# Mutating an antibody against a CHC2-type zinc finger protein

A tryptophan on a short helix is the largest side chain at this site, where loops rich in histidine and proline accompany a tail ending in arginines. The target is a bacterial zinc finger CHC2-type domain-containing protein, possibly just one domain of it, and the binder is an antibody Fv.

Target sequence: MIEAPWTDAQVENLNRWQQSGHVHPFTCPNHHDASRVLIAKPDGWHCPGCEYTQTWAHAGMVLGPPPDPFQGLRR

Starting Fv: VH: QVQLQESGGGLVNLGGSMTLSCVASGFTLSDSTLSWVRQTPEKTLELVAAILAGNGRTYYPDTLKGRVTISRDNAKKTLYLQMSSLNFEDTALYYCARDDFDPPYSLYWGQGTTVTVSS VL: DIELTQSPPSLPVSLGDQVSISCRSSQSVEDFFGNEMLHWYLQKPGQSPKLVIYKVSNRDSGVPDRFSGSGSGTDFTLKISRVAAEDLGLYFCSQNVHPIITFGSGTKLEIK

A model of the two together, with the target as the first chain:
């Protein structure tokens, strides 16, 4: 795992992971109706719908999402 | 609490077109991958279309590509399926489904709406 | 696409029997985090599918402990000890490791 603070490049890659759609995003554990898809900032993950934060990320995520395996099925 | 309610089914002529709707509540539509899954009269389940969380990329099986379109309206909390050039193989019970990225990480199913293609 | 081969297609039983249903995937159903995204649903007549087992072996809330799931890699099993009347219906395995979800062909659990 990789502890915050993260570089700007790592933050960008983490947010690309969250927005890619072909991998499961990292989500807030709290139950609420607002979005629970975490947003990466230099100091860690932040929930857009509550006060939840997390200061570590899985090491592979800082490189961005894997290639989309379903590219041939897209419009 | 998550709720999905399909509508728009019914009898449709061979070669015709129709649009199915799924009104959703209890979550932000763009946080989830949403799908239309149909169950044939033989009870086989198959994906008809999917729209990805976030960017809204769409997926279609090759056999349906070109004649189905999935879309969402986040403001109305509604998922749509447009189908054209309907044939007898499209007769099925159509479910709206939410791919839940949280525990239990499984599909949440609506109640379904029936499409019957007749000549 | 990840194909799911489910067997048997039909399981005639007596109440109280122990049964097993098999689901085999054409490739790994493991996500980036190491979760095996293989699930089991029961569809009773006139109803939508309901979750029974998620991520191979975890019972959904309210599912009795006579249901158990097992397996790894590409071979997965749903086991029902002491089949009850409310367990009858159509069982499906399903995977959602990727956005293109797929389903097994179904197993009808019915009285002999």
């Amino acid at each position: 795992m990789i502890e915050a603070p993260w570089t700007d490049a790592q933050v960008e890659n983490l947010n690309r992971w969250q927005q890619s759609g072909h991998v499961h995003p990292f989500t807030c554990p709290n139950h609420h109706d607002a979005s629970r898809v975490l947003i990466a900032k230099p100091d860690g993950w932040h929930c857009p719908g509550c006060e939840y934060t997390q200061t570590w990320a899985h090491a592979g995520m800082v490189l961005g999402p894997p290639p989309d395996p379903f590219q041939g099925l897209r419009r | 609490q998550v709720q999905l309610q399909e509508s728009g089914g019914g009898l449709v002529n061979l070669g015709g077109s129709m649009t199915l709707s799924c009104v959703a509540s209890g979550f932000t539509l763009s946080d989830s991958t949403l799908s239309w899954v149909r169950q044939t009269p033989e009870k086989t389940l198959e994906l008809v279309a999917a729209i990805l969380a976030g960017n809204g990329r769409t997926y279609y099986p090759d056999t349906l590509k070109g004649r189905v379109t999935i879309s969402r309206d986040n403001a109305k909390k509604t998922l749509y399926l447009q189908m054209s050039s309907l044939n007898f193989e499209d007769t099925a019970l159509y479910y709206c489904a939410r791919d839940d990225f949280d525990p239990p990480y499984s599909l949440y199913w609506g109640q379904g709406t029936t499409v019957t293609v007749s000549s | 696409d990840i194909e799911l081969t489910q067997s048997p297609p039909s399981l005639p039983v007596s109440l109280g029997d122990q049964v097993s249903i098999s689901c085999r995937s054409s490739q790994s159903v493991e996500d980036f985090f190491g979760n095996e995204m293989l699930h089991w649903y029961l569809q009773k007549p006139g109803q939508s599918p309901k979750l029974v087992i998620y991520k191979v072996s975890n019972r959904d809330s309210g599912v009795p402990d006579r249901f158990s799931g097992s397996g790894s890699g590409t071979d997965f099993t749903l086991k029902i000890s002491r089949v009850a009347a409310e367990d009858l219906g159509l069982y499906f395995c399903s995977q959602n490791v990727h956005p293109i979800i797929t389903f097994g062909s179904g197993t009808k659990l019915e009285i002999k």

Every structure here, and every verdict on whether binding rises, falls or holds, comes from computation rather than measurement. Heavy- and light-chain residues carry the prefixes H: and L:, and target residues carry none. Numbering runs sequentially along each chain. Each mutant is built on and compared with the baseline, the best design so far. The starting Fv has no reliably predicted position on the target.

## Mutant 1: H:p.Asp102Glu and L:p.Phe32Met

An acid in CDR-H3 lengthens, and an aromatic ring in CDR-L1 becomes a flexible chain. Neither original residue has known contacts.

Here is what the pair is predicted to do: it lowers affinity. The complex remains unresolved, so contacts cannot explain the loss.

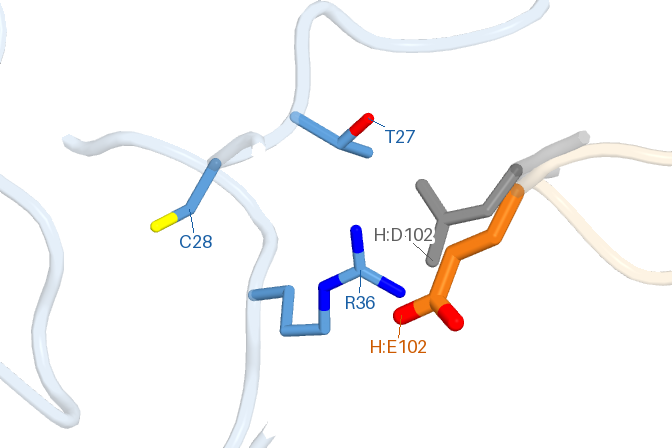
H:p.Asp102Glu near Thr27, Cys28 and Arg36, with the old side chain gray, the new one orange and target residues blue. Dashes in these pictures mark polar contacts in a single prediction; the text goes by what most predictions agree on, which may be fewer bonds.

## Mutant 2: L:p.Asp31Glu and L:p.Pro99Ile

The CDR-L1 acid gains a methylene, while a CDR-L3 proline gives way to a branched hydrophobe. Their original partners are unknown.

Relative to the baseline, these mutations are likely neutral for binding. L:Ile99 rests against His22 and His24, while L:Glu31 finds no consistent partner. Touching the histidine loop is apparently not enough, and neither mutation is kept.

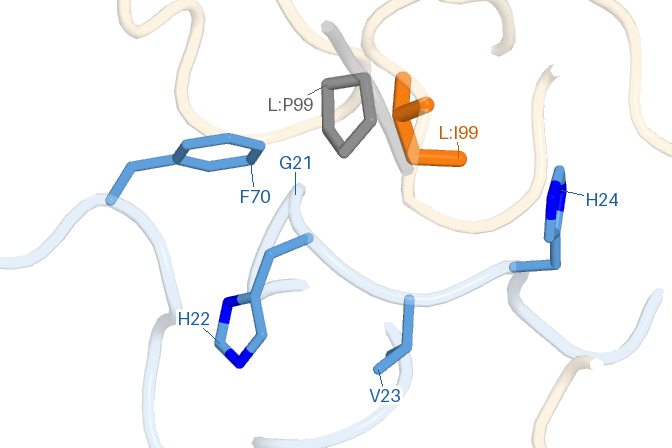
L:p.Pro99Ile with the Gly21 to His24 stretch and Phe70.

## Mutant 3: H:p.Leu52Asp, H:p.Tyr59Asn and L:p.Asp31Gly

Two CDR-H2 residues become smaller and more polar, and CDR-L1 loses an acidic side chain. None has an established partner.

The model's output is impaired binding. Lost nonpolar surface could contribute, but without a dependable complex no single mutation can be blamed.

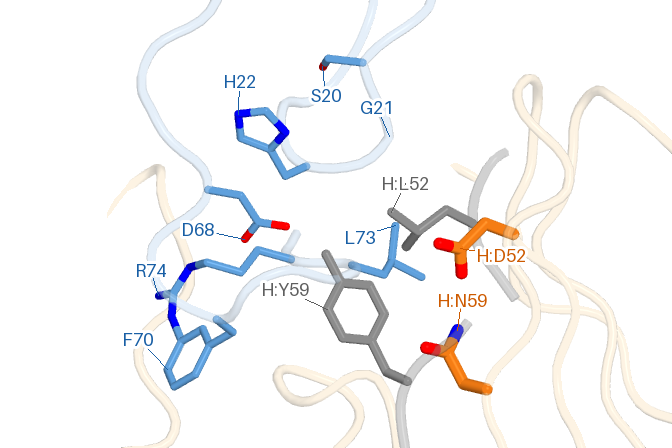
H:p.Tyr59Asn and H:p.Leu52Asp near Ser20, Gly21, His22, Phe70, Leu73 and Arg74.

## Mutant 4: H:p.Ala53Pro, L:p.Asn96Lys and L:p.Val97Ile

Proline constrains CDR-H2, while CDR-L3 gains a positive charge and a little bulk. The original residues have no assignable contacts.

What these mutations produce in the model is essentially unaltered binding. The Fv still fails to settle on the target, and the starting design remains the baseline.

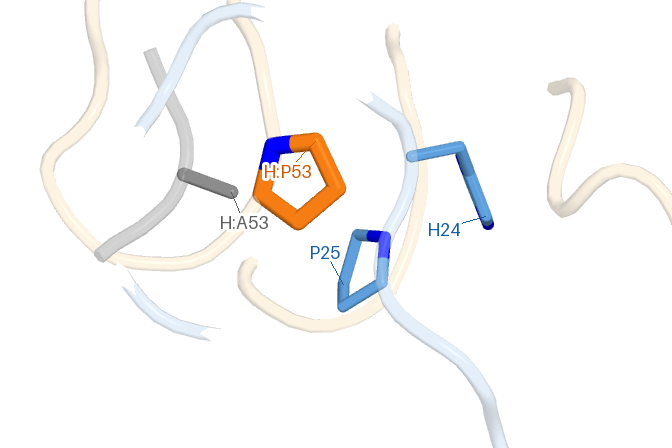
H:p.Ala53Pro beside His24 and Pro25.

## Mutant 5: L:p.Asp31Val

This mutation alone exchanges the CDR-L1 aspartate, whose partners are unknown, for a small branched hydrophobe.

Here is its predicted effect: affinity falls. No trustworthy arrangement emerges to show why. Both mutants that remove this acid fare worse, so the loop may prefer a charge here, although only this one tests the position alone.

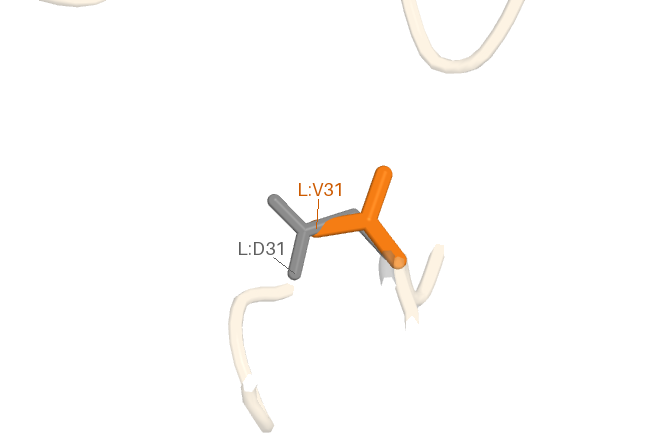
L:p.Asp31Val, with the old binder laid onto the new pose and no target residue close enough to draw.

## Mutant 6: L:p.Phe32Arg

A long cationic side chain replaces the CDR-L1 phenylalanine, which has no defined contacts so far.

The mutation is likely detrimental to binding. The docking stays uncertain, so the idea that this position dislikes a positive charge is only an inference.

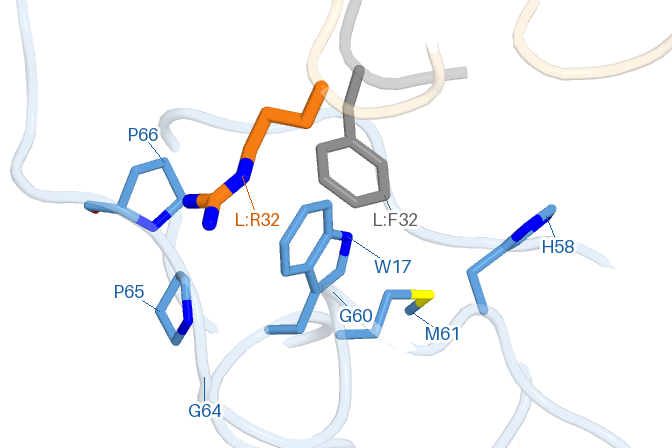
L:p.Phe32Arg near Trp17, His58, Gly60, Met61 and Pro66.

## Mutant 7: H:p.Ala53Gln and H:p.Phe101Leu

CDR-H2 gains an amide, and a CDR-H3 ring shrinks to an aliphatic side chain. Neither old residue can be placed against the target.

The model reports greatly improved binding, and a defined interface appears. H:Gln53 hydrogen-bonds to the backbone of Gln18 and lies against Pro25, while H:Leu101 meets Thr27. Glutamine offers reach that alanine lacks, and leucine may fit where a rigid ring does not, but their contributions cannot be separated. Both enter the baseline.

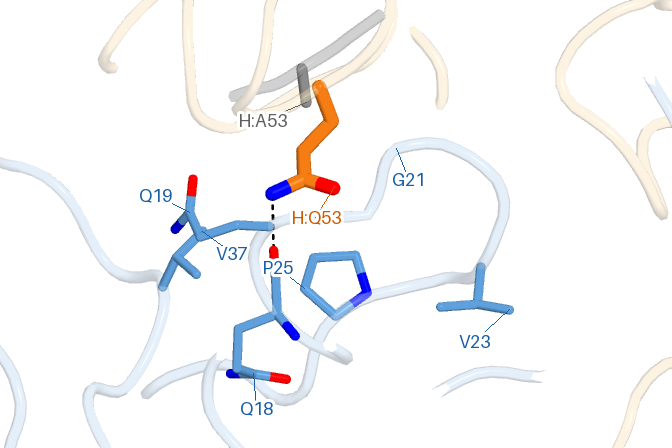
H:p.Ala53Gln among Gln18, Gln19, Gly21, Val23, Pro25 and Val37.

## Mutant 8: L:p.Pro99Ser

In the new baseline, L:Pro99 of CDR-L3 leans on Phe70. Serine removes the ring and supplies a hydroxyl.

What this produces is tighter predicted binding. L:Ser99 hydrogen-bonds to the backbone of Gly21, although H:Tyr105 loses its contact with His24. Glycine leaves its backbone accessible, and the new bond plausibly outweighs the lost packing. The isoleucine tried earlier has no side-chain donor to offer. The serine is carried forward.

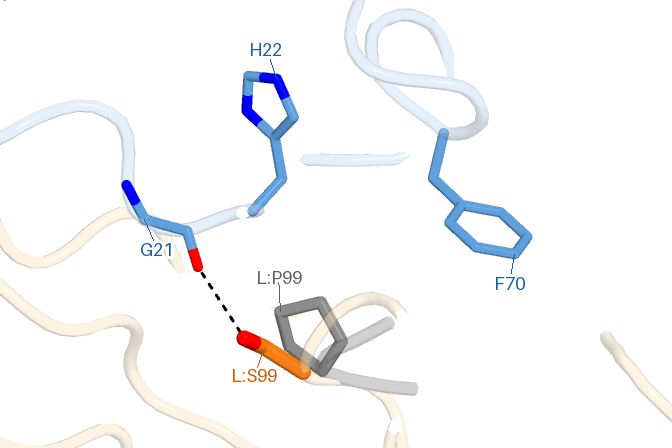
L:p.Pro99Ser with Gly21, His22 and Phe70.

## Mutant 9: H:p.Asp102Gln

H:Asp102 in CDR-H3 forms a salt bridge with Arg36. Glutamine is longer and uncharged.

Here is what the mutation does in the model: it lowers affinity sharply. H:Gln102 hydrogen-bonds to Arg36 and the Cys28 backbone, and touches Thr27. H:Leu101 shifts from Thr27 to His24, H:Asn55 bonds to the Ser20 backbone, and H:Tyr59 reaches Phe70. These gains apparently cannot replace the ion pair. Length may matter too, though the glutamate in mutant 1 was not tested alone.

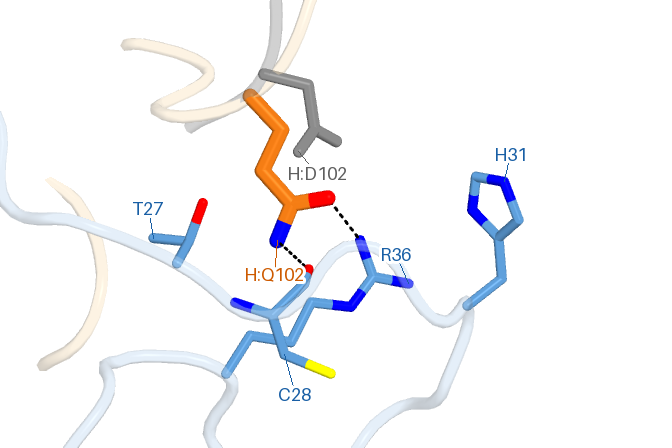
H:p.Asp102Gln with Thr27, Cys28, His31 and Arg36.

## Mutant 10: L:p.Ile100Asp

L:Ile100 in CDR-L3 sits against Phe70. Aspartate puts a carboxylate in place of its hydrocarbon branch.

Relative to the baseline, this is likely detrimental to binding. L:Asp100 still touches Phe70, but H:Arg57 loses its hydrogen bond to the Ser20 backbone. In this setting, the charge may be poorly compensated or may shift neighbouring loops. The baseline keeps isoleucine.

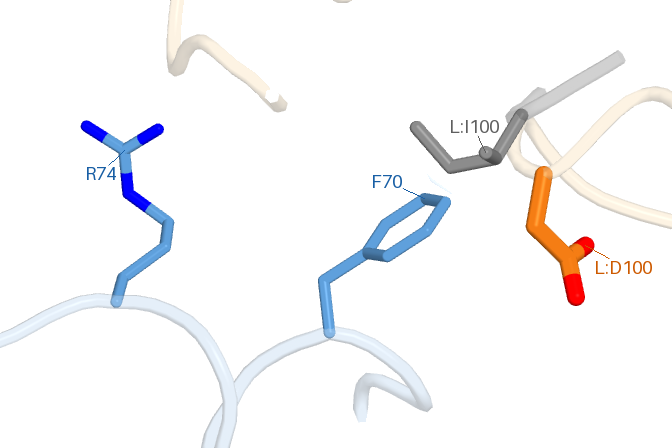
L:p.Ile100Asp beside Phe70 and Arg74.

## Mutant 11: H:p.Tyr59Gln, L:p.His98Tyr and L:p.Ile100Asp

H:Tyr59 in CDR-H2 only grazes Leu73. In CDR-L3, L:His98 lies against Pro69 and Phe70, and L:Ile100 against Phe70.

The model's output for the combination is much improved binding. H:Gln59 nestles against Leu73 and hydrogen-bonds to Arg74. L:Tyr98 keeps the histidine's partners, adds His22 and Val23, and makes a backbone hydrogen bond with Arg74. L:Asp100 stays on Phe70. Elsewhere, H:Asn55 bonds to the Ser20 backbone, H:Tyr60 meets Arg75, and H:Tyr105 regains His24.

The larger ring bridges the histidine loop and the tail, and the amide may help secure that tail, but no mutation earns individual credit. Notice that the aspartate, harmful alone, belongs to a favorable combination. All three join the baseline.

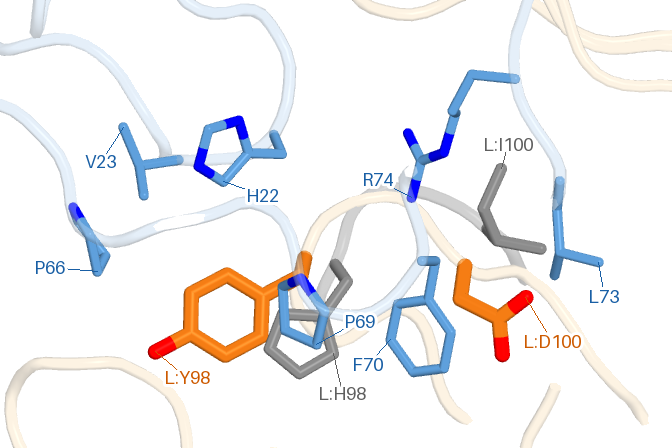
L:p.His98Tyr and L:p.Ile100Asp with His22, Val23, Pro66, Pro69, Phe70, Leu73 and Arg74.

## Mutant 12: H:p.Phe27Ile and L:p.Phe32Pro

H:Phe27 in CDR-H1 merely brushes Asp33, whereas L:Phe32 in CDR-L1 covers Trp17, Gly60 and Pro66.

What the pair produces is roughly unaltered predicted binding. H:Ile27 remains marginal, and L:Pro32 keeps Trp17 and Pro66 while trading Gly60 for Val23. A compact nonpolar ring seems adequate on this patch, unlike the arginine tried earlier. Neither mutation is adopted.

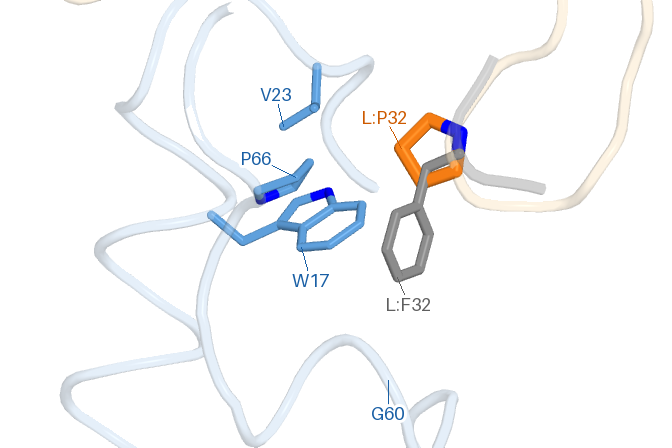
L:p.Phe32Pro with Trp17, Val23, Gly60 and Pro66.

## Mutant 13: H:p.Leu101Ile

H:Leu101 in CDR-H3 rests on Thr27. Isoleucine moves the branch closer to the backbone.

Here is the predicted effect: affinity is about unchanged. H:Ile101 retains Thr27 and adds Pro25, suggesting that either isomer fills the space adequately. Leucine stays.

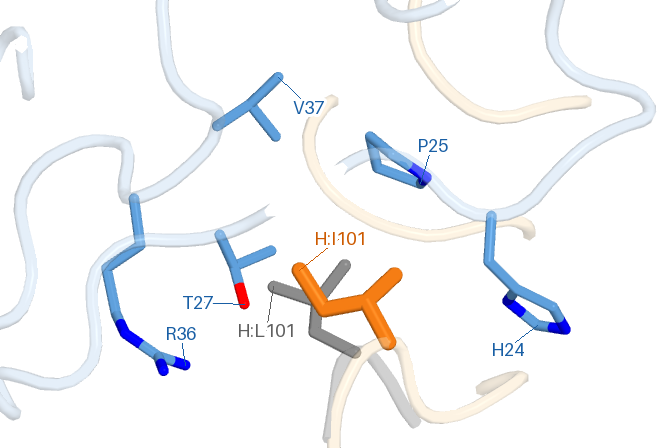
H:p.Leu101Ile near His24, Pro25, Thr27, Arg36 and Val37.

## Mutant 14: H:p.Gln53Ser

H:Gln53 in CDR-H2 bonds to the Gln18 backbone and touches Pro25. Serine is polar but much shorter.

The mutation is likely neutral for binding. H:Ser53 only skims Gln19 and Gly21, and H:Asn55 loses its bond to Ser20. The contacts do not explain this tolerance, which warns against assuming that every modelled hydrogen bond is essential. The baseline retains glutamine.

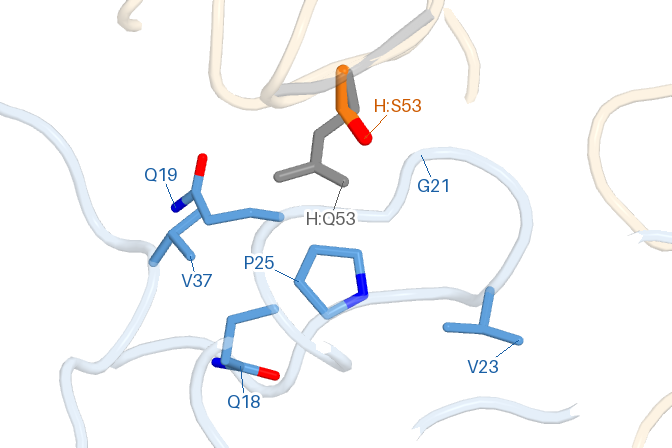
H:p.Gln53Ser among Gln18, Gln19, Gly21, Val23, Pro25 and Val37.

## Mutant 15: L:p.Asp100Leu

L:Asp100 in CDR-L3 contacts Phe70. Leucine has a similar branching pattern but is bulkier and nonpolar.

The model reports severely impaired binding. L:Leu100 scarcely reaches Phe70, H:Gln59 loses Leu73, and H:Tyr60 loses Arg75. Since isoleucine outperforms aspartate in the earlier setting, hydrophobicity alone is a poor explanation. More plausibly, the remodelled interface holds the arginine-bearing tail in a way that suits the small acid, which stays.

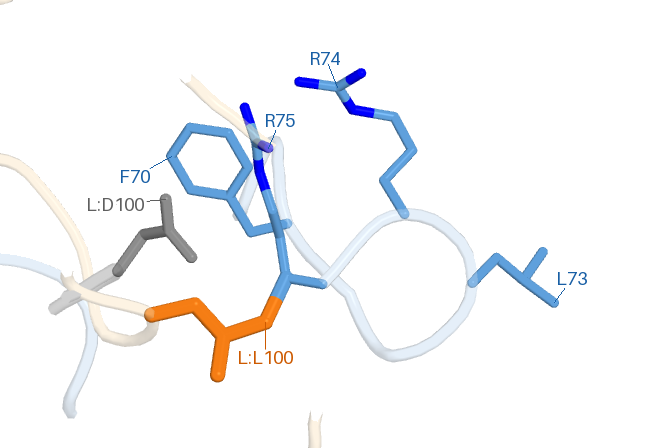
L:p.Asp100Leu with Phe70, Leu73, Arg74 and Arg75.

## Mutant 16: H:p.Phe27Leu, H:p.Leu52Phe and H:p.Leu101Val

These mutations span the heavy-chain CDRs. H:Phe27 lightly touches Asp33, H:Leu52 lies against Gly21 and Arg74, and H:Leu101 against Thr27.

What they produce is far weaker predicted binding. H:Leu27 and H:Phe52 keep their predecessors' partners, H:Val101 adds Pro25, and H:Asp99 bonds to His24. However, H:Gln59 loses Leu73 and H:Tyr60 loses Arg75, which now presses against the like-charged H:Lys65. The bulkier H:Phe52 might displace the tail, but it is not tested alone. None of these mutations is kept.

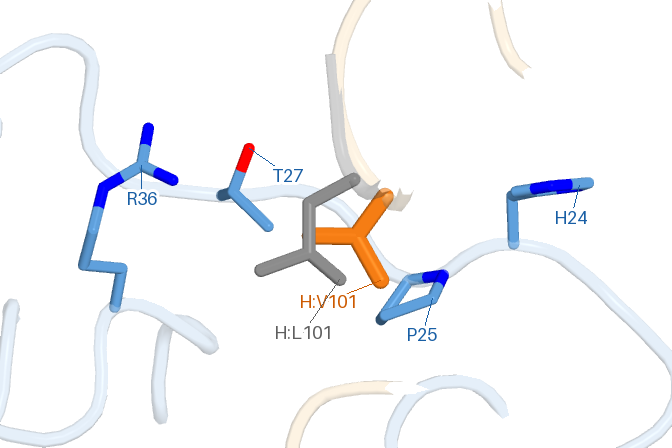
H:p.Leu101Val near His24, Pro25, Thr27 and Arg36.

## The resulting design

Mutant 11 is the best overall, with a confidently modelled interface and far better predicted binding than the start. It carries H:p.Ala53Gln, H:p.Tyr59Gln, H:p.Phe101Leu, L:p.His98Tyr, L:p.Pro99Ser and L:p.Ile100Asp.

Final Fv: VH: QVQLQESGGGLVNLGGSMTLSCVASGFTLSDSTLSWVRQTPEKTLELVAAILQGNGRTQYPDTLKGRVTISRDNAKKTLYLQMSSLNFEDTALYYCARDDLDPPYSLYWGQGTTVTVSS VL: DIELTQSPPSLPVSLGDQVSISCRSSQSVEDFFGNEMLHWYLQKPGQSPKLVIYKVSNRDSGVPDRFSGSGSGTDFTLKISRVAAEDLGLYFCSQNVYSDITFGSGTKLEIK

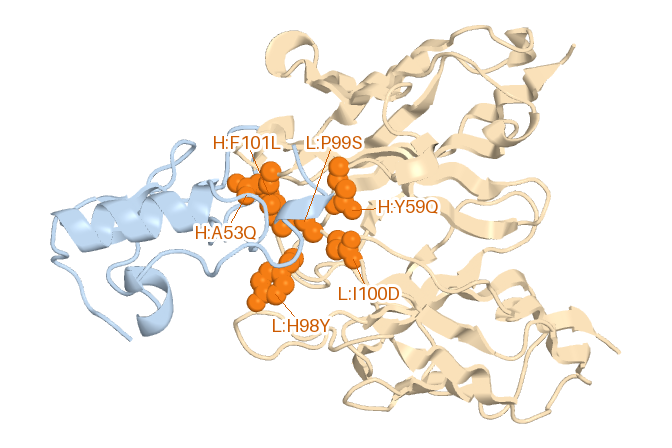
The whole final complex, with the target pale blue, the binder pale orange and side chains that differ from the start as orange spheres.

## What this target wants from a binder

Around Arg36, the predictions favor an acid at H:102, supported by the hydrogen bonds of H:Thr28 and H:Asp31 along the Asp33 to Arg36 loop. Beside Thr27, H:101 suits leucine or isoleucine. The Gly21 backbone favors a small hydrogen-bond donor at L:99, while H:53 accepts glutamine or serine.

The nonpolar patch around Trp17 is covered by rings at L:32 and L:33, the latter also reaching Phe26, His58 and Met61. For the tail from Pro69 to Arg75, the predictions favor tyrosine at L:98, glutamine at H:59 and aspartate at L:100 as a set.

They argue against glutamine at H:102, arginine at L:32, valine at L:31 and leucine at L:100. Above all, they favor leaving the tail undisturbed, since both mutants that lose the H:Gln59 contact with Leu73 and the H:Tyr60 contact with Arg75 fare much worse.